A histidine on a short helical stretch sits at the heart of this site on a Flavobacteriales thioesterase, with hydrophobic side chains and a strand edge nearby. The binder was a 118-residue nanobody. All structures here were predicted, and every verdict on binding came from scoring their interfaces, not from measurement.

Target: MSFVYHANYVKYFEMGRISWLRNLGFSYKEMEEQGILLPVIELKINFRQSARFDDELTLLTKLIKKPSYTIEFKYEIFKKEEIITFGYTKLIFIKSSNNKPIRCPLNILEAINLEP

Starting nanobody: QVQLQESGGGLVQAGGSLRLSCAGSGRTIFIVVMAWFRQAPGKEREFVSSILLSNGQAVYRDSVKGRFTIARDNAANAVYLQMNSLKPEDTAVYYCAALDSLTLKEYWGQGTQVTVSS

Here is the predicted structure of the unmutated complex.
Amino acid sequence: MSFVYHANYVKYFEMGRISWLRNLGFSYKEMEEQGILLPVIELKINFRQSARFDDELTLLTKLIKKPSYTIEFKYEIFKKEEIITFGYTKLIFIKSSNNKPIRCPLNILEAINLEP
Amino acid sequence: QVQLQESGGGLVQAGGSLRLSCAGSGRTIFIVVMAWFRQAPGKEREFVSSILLSNGQAVYRDSVKGRFTIARDNAANAVYLQMNSLKPEDTAVYYCAALDSLTLKEYWGQGTQVTVSS
């Protein structure tokens, strides 16, 4: 058994961020092709209720604030309609060639600024 | 990639203490979770404890809660497992594990033997 508690939720949070980015018209694959990586540098998990094996879970992923060199998300995980876990991630945009921090790409910033 | 090296295992009498160490090397800046697992002969590997490197939040298997303490040293890319009040059922090979947040790859050490004699 791998990192069941922490690792499973880290993977869930990434799925949420992938979906969020895709809804803006972007993908991690396209970012990587442009030489941009987005690693997690801060992670918080608040377990309110443990998940059972094969539970059907719903994940909500929300942007906390306008990105800069970093982008911050909060997460809510529901079992049916009951919240069981809160999450937070801070990620940093880096250039893959040298791991140097860069600002959030302008096209992503512009997509965020458009009305929902 | 990431390499993990455990140390600190050995033979100890029941009621005694050991401190395991796990040092990470290589591309460790993306590692967000480190953990300890253990495996006794003929049994499945089982979770012991994990820690978030960003804030030190720890989780423990119920059977070790109160006896074991996981701690991090982010500057050294290392985690420790302080094992107190050891029991014969704690005898196992202890493995360090790490999760890379960029690739979602799990990295594992080679293990260190802990033997608790009655």

Numbering is sequential along each chain and follows no antibody scheme. In the starting model, the nanobody's CDR1 and CDR2 loops surrounded that histidine, target H6, while CDR3 reached from the helix to target L37, P39 and V40. Every change was made to the nanobody, on the best design so far, called the reference.

## Variant 1: V33→T, L52→I

V33→T in CDR1 and L52→I in CDR2 together outperformed the starting design in silico. Both positions kept their partners: 33 lay against target H6, and 52 against target H6, L43 and I45. Binder N55 gained a hydrogen bond to the target's L43 backbone. A subtly better fit is plausible, though neither change was isolated. This became the reference.

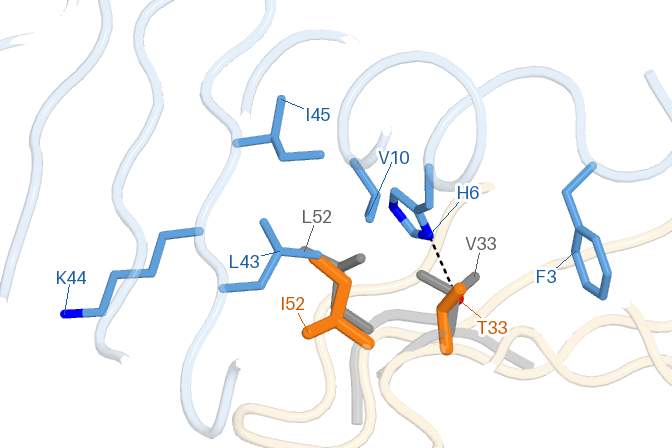
L52→I and V33→T near target H6, L43 and I45, with old side chains gray, new ones orange and target residues blue. These views use one predicted model apiece and draw its polar contacts as dashes; only those that persist from model to model count as bonds in the text.

## Variant 2: N55→S, E106→I

With N55→S in CDR2 and E106→I in CDR3, predicted binding was far weaker. N55 had bonded to the target's L43 backbone, while E106 had no stable partner in this reference. The variant could not be placed reliably, leaving the cause unknown.

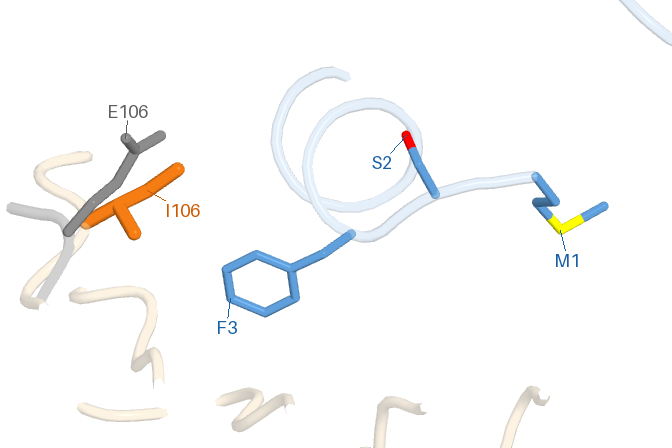
E106→I beside target M1, S2 and F3.

## Variant 3: S54→Y, E106→P

Pairing S54→Y in CDR2 with E106→P scored far below the reference. S54 had hydrogen-bonded to the target's L43 backbone, and no trustworthy complex emerged after the changes. Tyrosine's bulk or proline's backbone constraint might have been responsible.

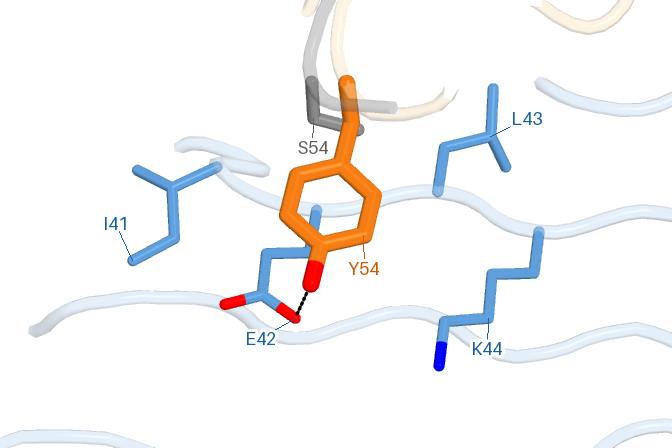
S54→Y beside target E42, L43 and K44.

## Variant 4: S50→D, S101→T

The combination of S50→D in CDR2 and S101→T in CDR3 was predicted to be neutral. D50 kept serine's hydrogen bond to target H6 and added one to its backbone. T101 stayed against target V40 and bonded to its backbone, but binder N55 lost its bond to target L43. Gains and losses may have cancelled, and the reference stood.

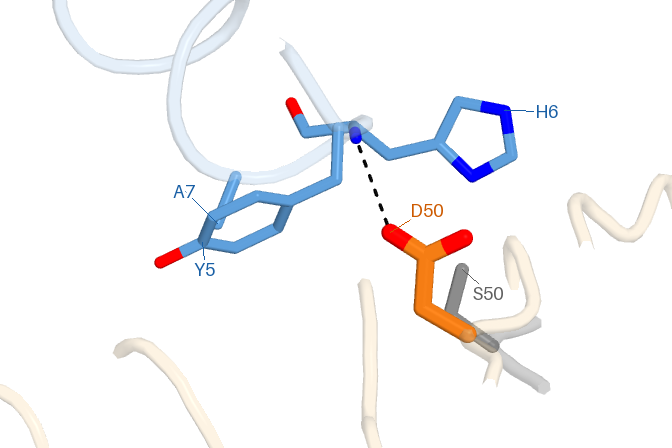
S50→D beside target Y5, H6 and A7.

## Variant 5: Q57→F, L102→P

Q57→F in CDR2 with L102→P in CDR3 underperformed badly in silico, yielding no reliable complex. Phenylalanine's side chain cannot reproduce glutamine's hydrogen bonding, and Q57 had bonded to the target's I45 backbone. Proline might also have disturbed the loop where L102 met target L37 and P39.

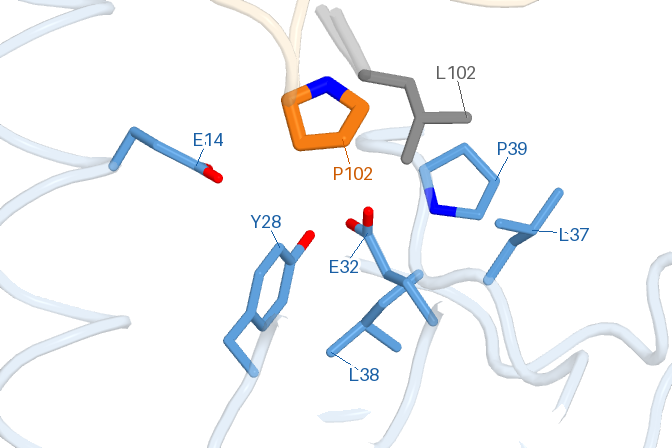
L102→P near target L37, L38 and P39.

## Variant 6: S50→G, S101→K

Predicted binding fell sharply with S50→G and S101→K. Glycine removed the hydroxyl available to target H6, and lysine put a long, charged chain where serine had rested against target V40. Either could have hurt, but the model was too uncertain to tell.

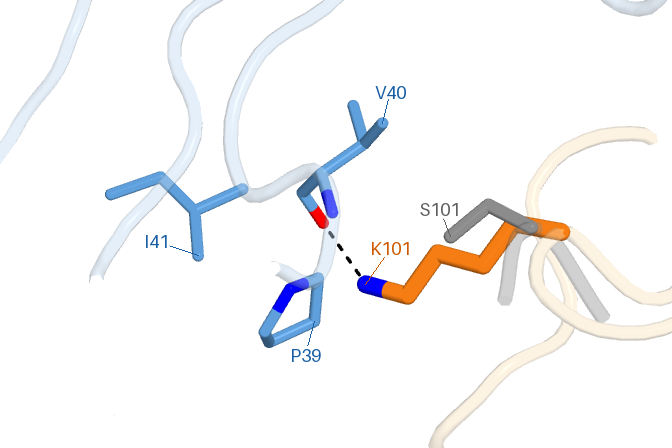
S101→K beside target P39, V40 and I41.

## Variant 7: N55→F, A98→P

Together, N55→F and the CDR3 change A98→P were predicted to be strongly deleterious. N55 had bonded to the target's L43 backbone, whereas A98 had no consistent contact. The new placement was unresolved, so crowding by the ring or loop distortion by proline remained guesses.

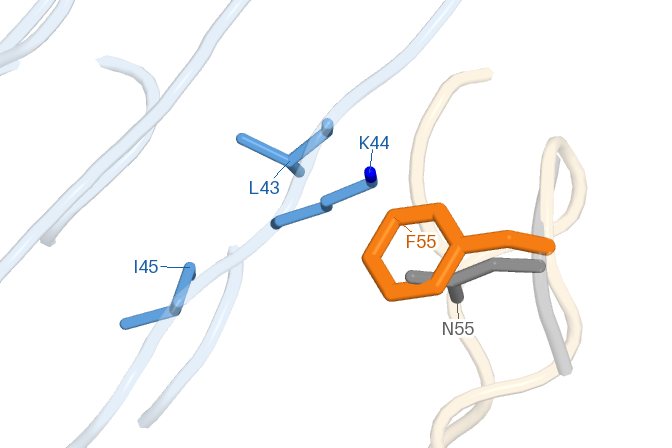
N55→F, overlaid on the earlier design's pose, near target L43, K44 and I45.

## Variant 8: F30→G

F30→G in CDR1 scored above the reference. The phenyl ring had lain against target P39 and I94, while glycine only grazed target P39 and V40. Binder I29 now met target P39, and N55 lost its backbone bond. Removing the ring may have let CDR1 settle more favorably, a reminder that a hydrophobic contact need not be helpful. G30 was carried forward.

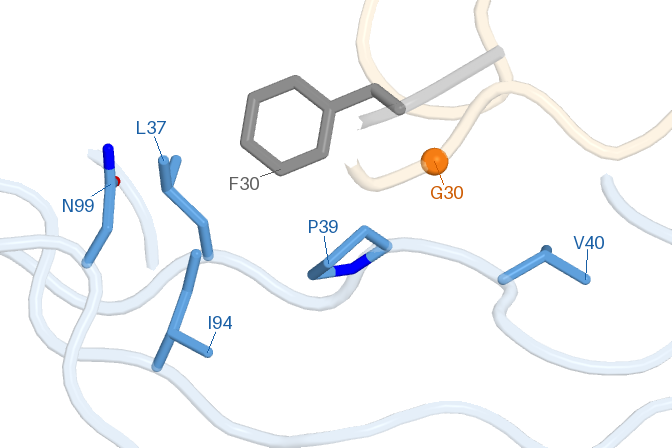
F30→G near target P39, V40 and I94.

## Variant 9: I52→L, S101→L

The reversion I52→L plus S101→L gave much weaker predicted binding. No dependable complex showed what became of I52's contacts with target H6, L43 and I45, or S101's hydrogen bond to the target's V40 backbone. Since the starting design had accommodated L52, suspicion fell more on the bulky, nonpolar L101.

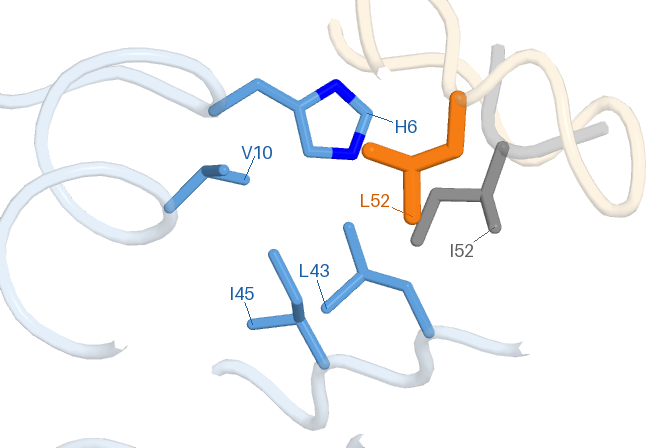
I52→L among target H6, V10, L43 and I45.

## Variant 10: L102→Y

On its own, L102→Y greatly underperformed the reference in silico. Tyrosine kept target L37, reached L38 and hydrogen-bonded to E32, but gave up leucine's contact with target P39. The new polar bond apparently could not compensate for a poorer fit on this hydrophobic patch.

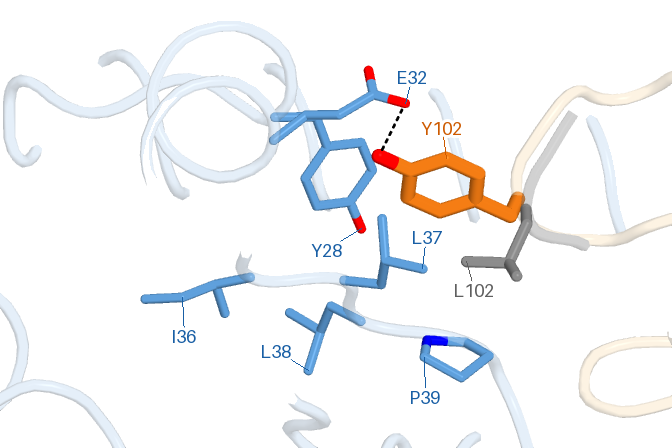
L102→Y near target E32, L37, L38 and P39.

## Variant 11: L102→V

L102→V scored level with the reference. Like leucine, valine touched both target L37 and P39, suggesting that a smaller aliphatic group sufficed. L102 was retained.

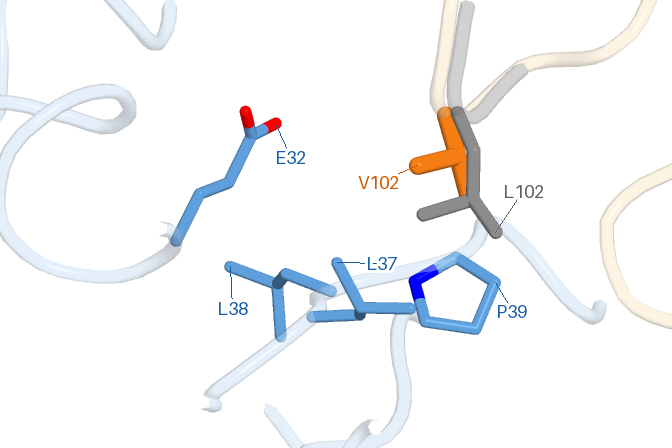
L102→V beside target L37 and P39.

## Variant 12: S54→K, L104→H

Predicted binding was stronger with S54→K and the CDR3 change L104→H. Lysine traded serine's bond to the target's L43 backbone for a salt bridge with target E42. Histidine kept leucine's contact with target E14 and added hydrogen bonds to E14 and E32. Elsewhere, binder Q57 bonded to target H6, and binder V59 met target F47. Both new side chains gave acidic residues a polar partner, a plausible source of the gain, though the credit cannot be divided. The pair joined the reference.

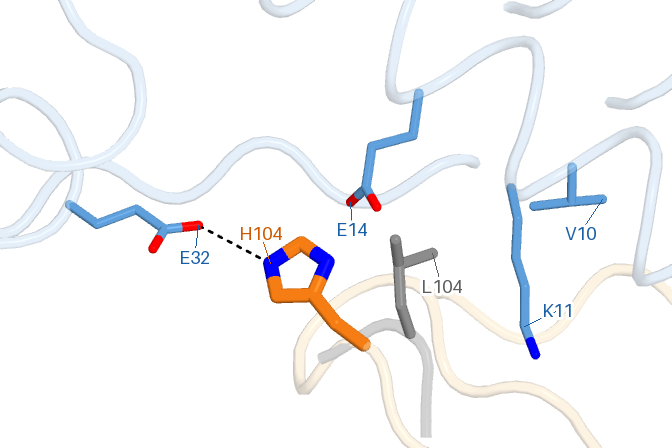
L104→H near target K11, E14 and E32.

## Variant 13: L102→I, E106→V

L102→I combined with E106→V scored far below the new reference, and its placement was unreliable. By now E106 formed a salt bridge with target K11, which valine cannot make. That loss seemed the likelier cause, as the patch at target L37 and P39 had already accepted a different aliphatic residue at 102.

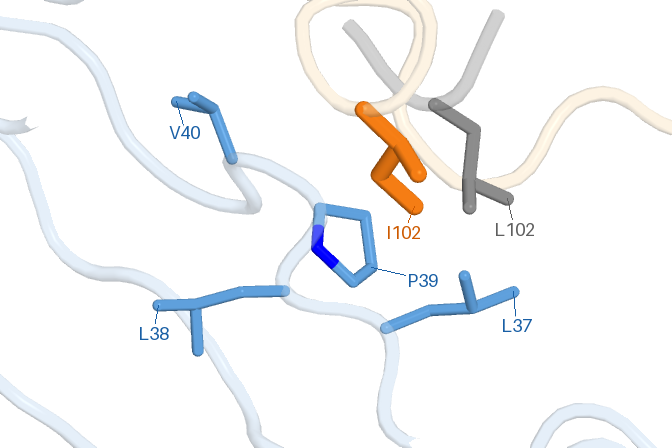
L102→I, overlaid on the earlier design's pose, near target L37 and P39.

## Variant 14: K54→H, L99→Y

K54→H with L99→Y in CDR3 was predicted to be highly deleterious. H54 bonded to the target's L43 backbone but lacked the salt bridge to E42. Y99 kept leucine's contacts with target A7, V10 and K11 and added a hydrogen bond to E14. Meanwhile, binder V32, Q57 and V59 lost contacts with target I41, H6 and F47, respectively, suggesting that local gains came with a wider shift.

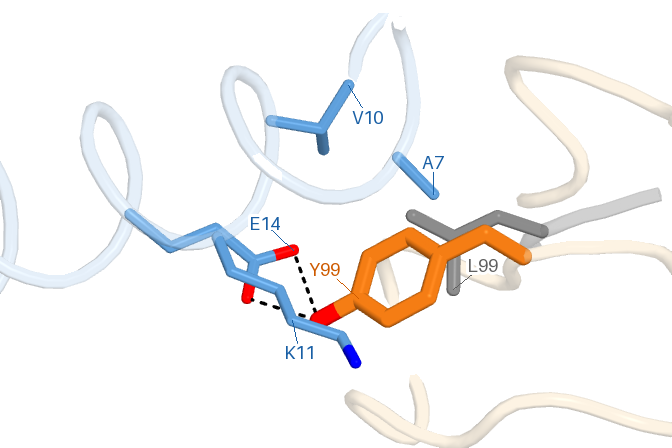
L99→Y against target A7, V10, K11 and E14.

## Variant 15: N55→A

N55→A underperformed in silico. Asparagine only brushed target L43 in this reference, and alanine had no lasting contact. So small a difference does not explain the drop, although N55 might have supported CDR2's shape.

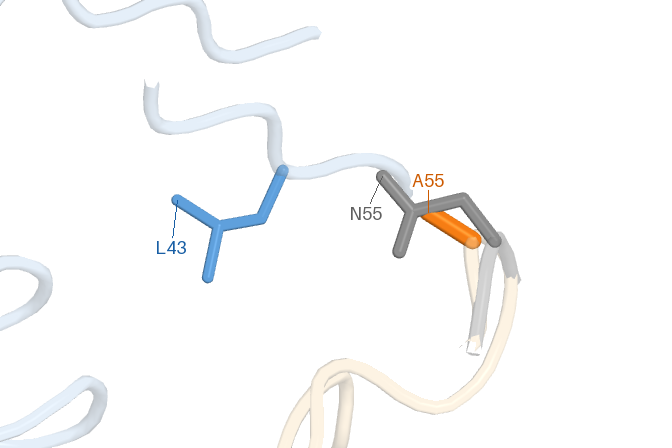
N55→A beside target L43.

## Variant 16: G30→F

Restoring the ring with G30→F made predicted binding far weaker. F30 regained target P39 and I94, but binder V32 lost target I41 and L43, and Q57 lost its bond to target H6. In line with variant 8, the ring seemed to make its contacts at the expense of the surrounding interface.

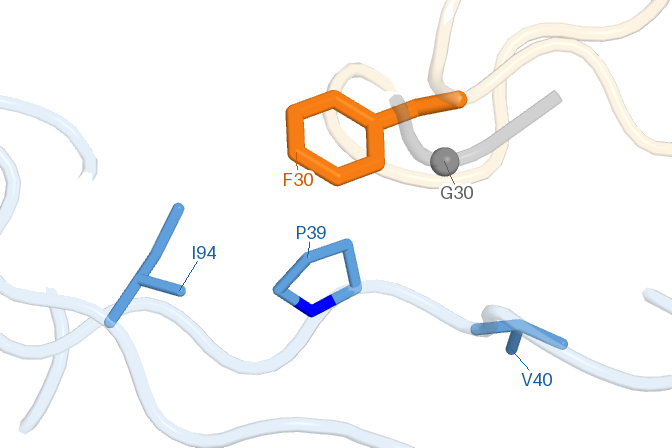
G30→F near target P39, V40 and I94.

## Variant 17: G30→A, L102→F

The variant carrying G30→A and L102→F scored far below the reference. Both changes added bulk near target P39, and no credible complex resulted. This echoed the earlier aromatic substitution at 102, though alanine's share was unknown.

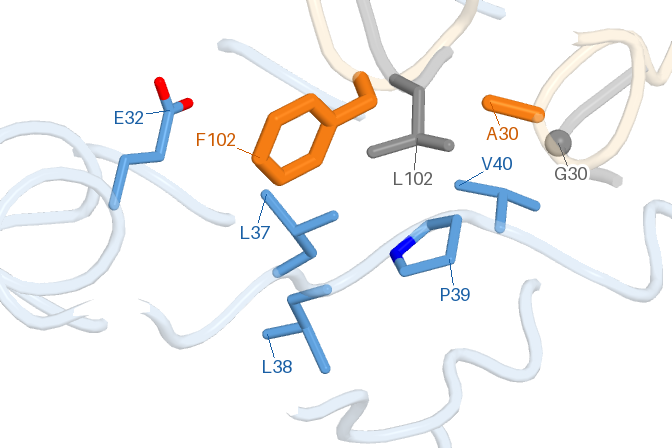
L102→F and G30→A around target L37, P39 and V40.

## Variant 18: G30→P, L99→F

G30→P and L99→F together underperformed severely in silico, leaving the geometry uncertain. Proline may have restricted CDR1 beside target P39, or phenylalanine may have fitted poorly in leucine's place against target A7, V10 and K11.

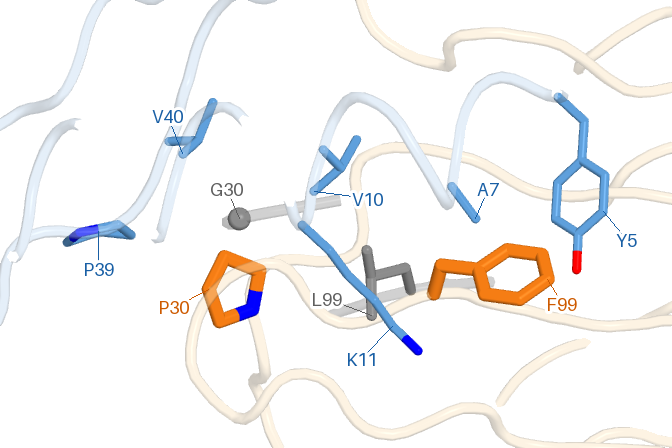
L99→F and G30→P with target A7, V10, K11 and P39.

## Variant 19: V32→A, T33→K

In CDR1, V32→A plus T33→K was predicted to be strongly deleterious. V32 had covered target V40 through L43, and T33 had touched target H6 and A7. With no reliable new model, lost packing and crowding by lysine were both possible explanations.

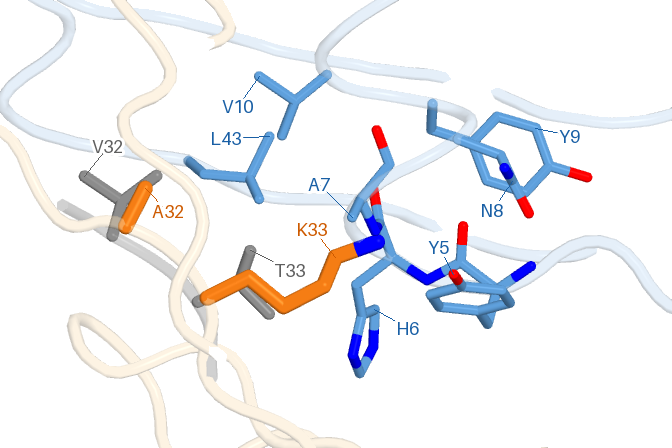
T33→K and V32→A, overlaid on the earlier design's pose, near target H6, A7 and L43.

## The final design

Variant 12 was the best overall, carrying F30→G, V33→T, L52→I, S54→K and L104→H. It scored far above the starting nanobody, and its interface was predicted with confidence.

Final sequence: QVQLQESGGGLVQAGGSLRLSCAGSGRTIGIVTMAWFRQAPGKEREFVSSIILKNGQAVYRDSVKGRFTIARDNAANAVYLQMNSLKPEDTAVYYCAALDSLTHKEYWGQGTQVTVSS

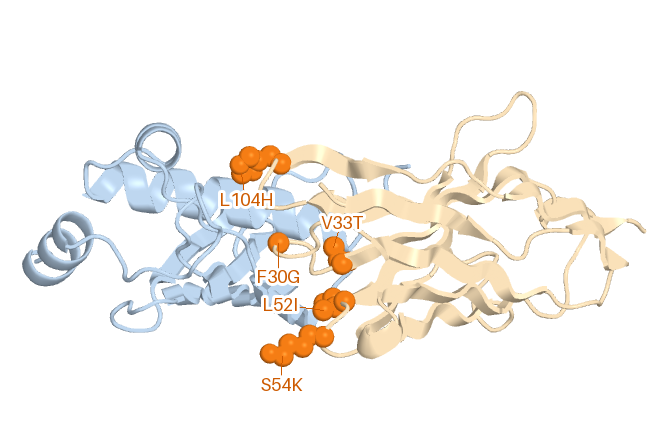
The final complex, with the target pale blue, the binder pale orange and side chains differing from the start as orange spheres.

## What the target wants

The predictions favor compact side chains around target H6: binder T33, I52 and V59 for packing, supported by hydrogen bonds from S50 and Q57. Along the target's V40 to I45 stretch, they favor V32 for hydrophobic contact, with S101 and Q57 bonding to exposed backbone. Aliphatic residues suit the other patches, with leucine at binder 99 against the helix and leucine or valine at 102 against target L37 and P39.

The target's charged residues appear to want complementary partners: binder K54 for E42, H104 for E14 and E32, and E106 for K11. These preferences, like several above, rest on modelled contacts and paired changes.

The clearest warnings came from single changes: the predictions favor glycine over phenylalanine at 30, leucine over tyrosine at 102, and asparagine over alanine at 55. Every variant that introduced a proline or put a large residue at 101 also scored far lower, though always alongside another change. Above all, the models disfavor a bulky ring that gains a local contact while displacing others.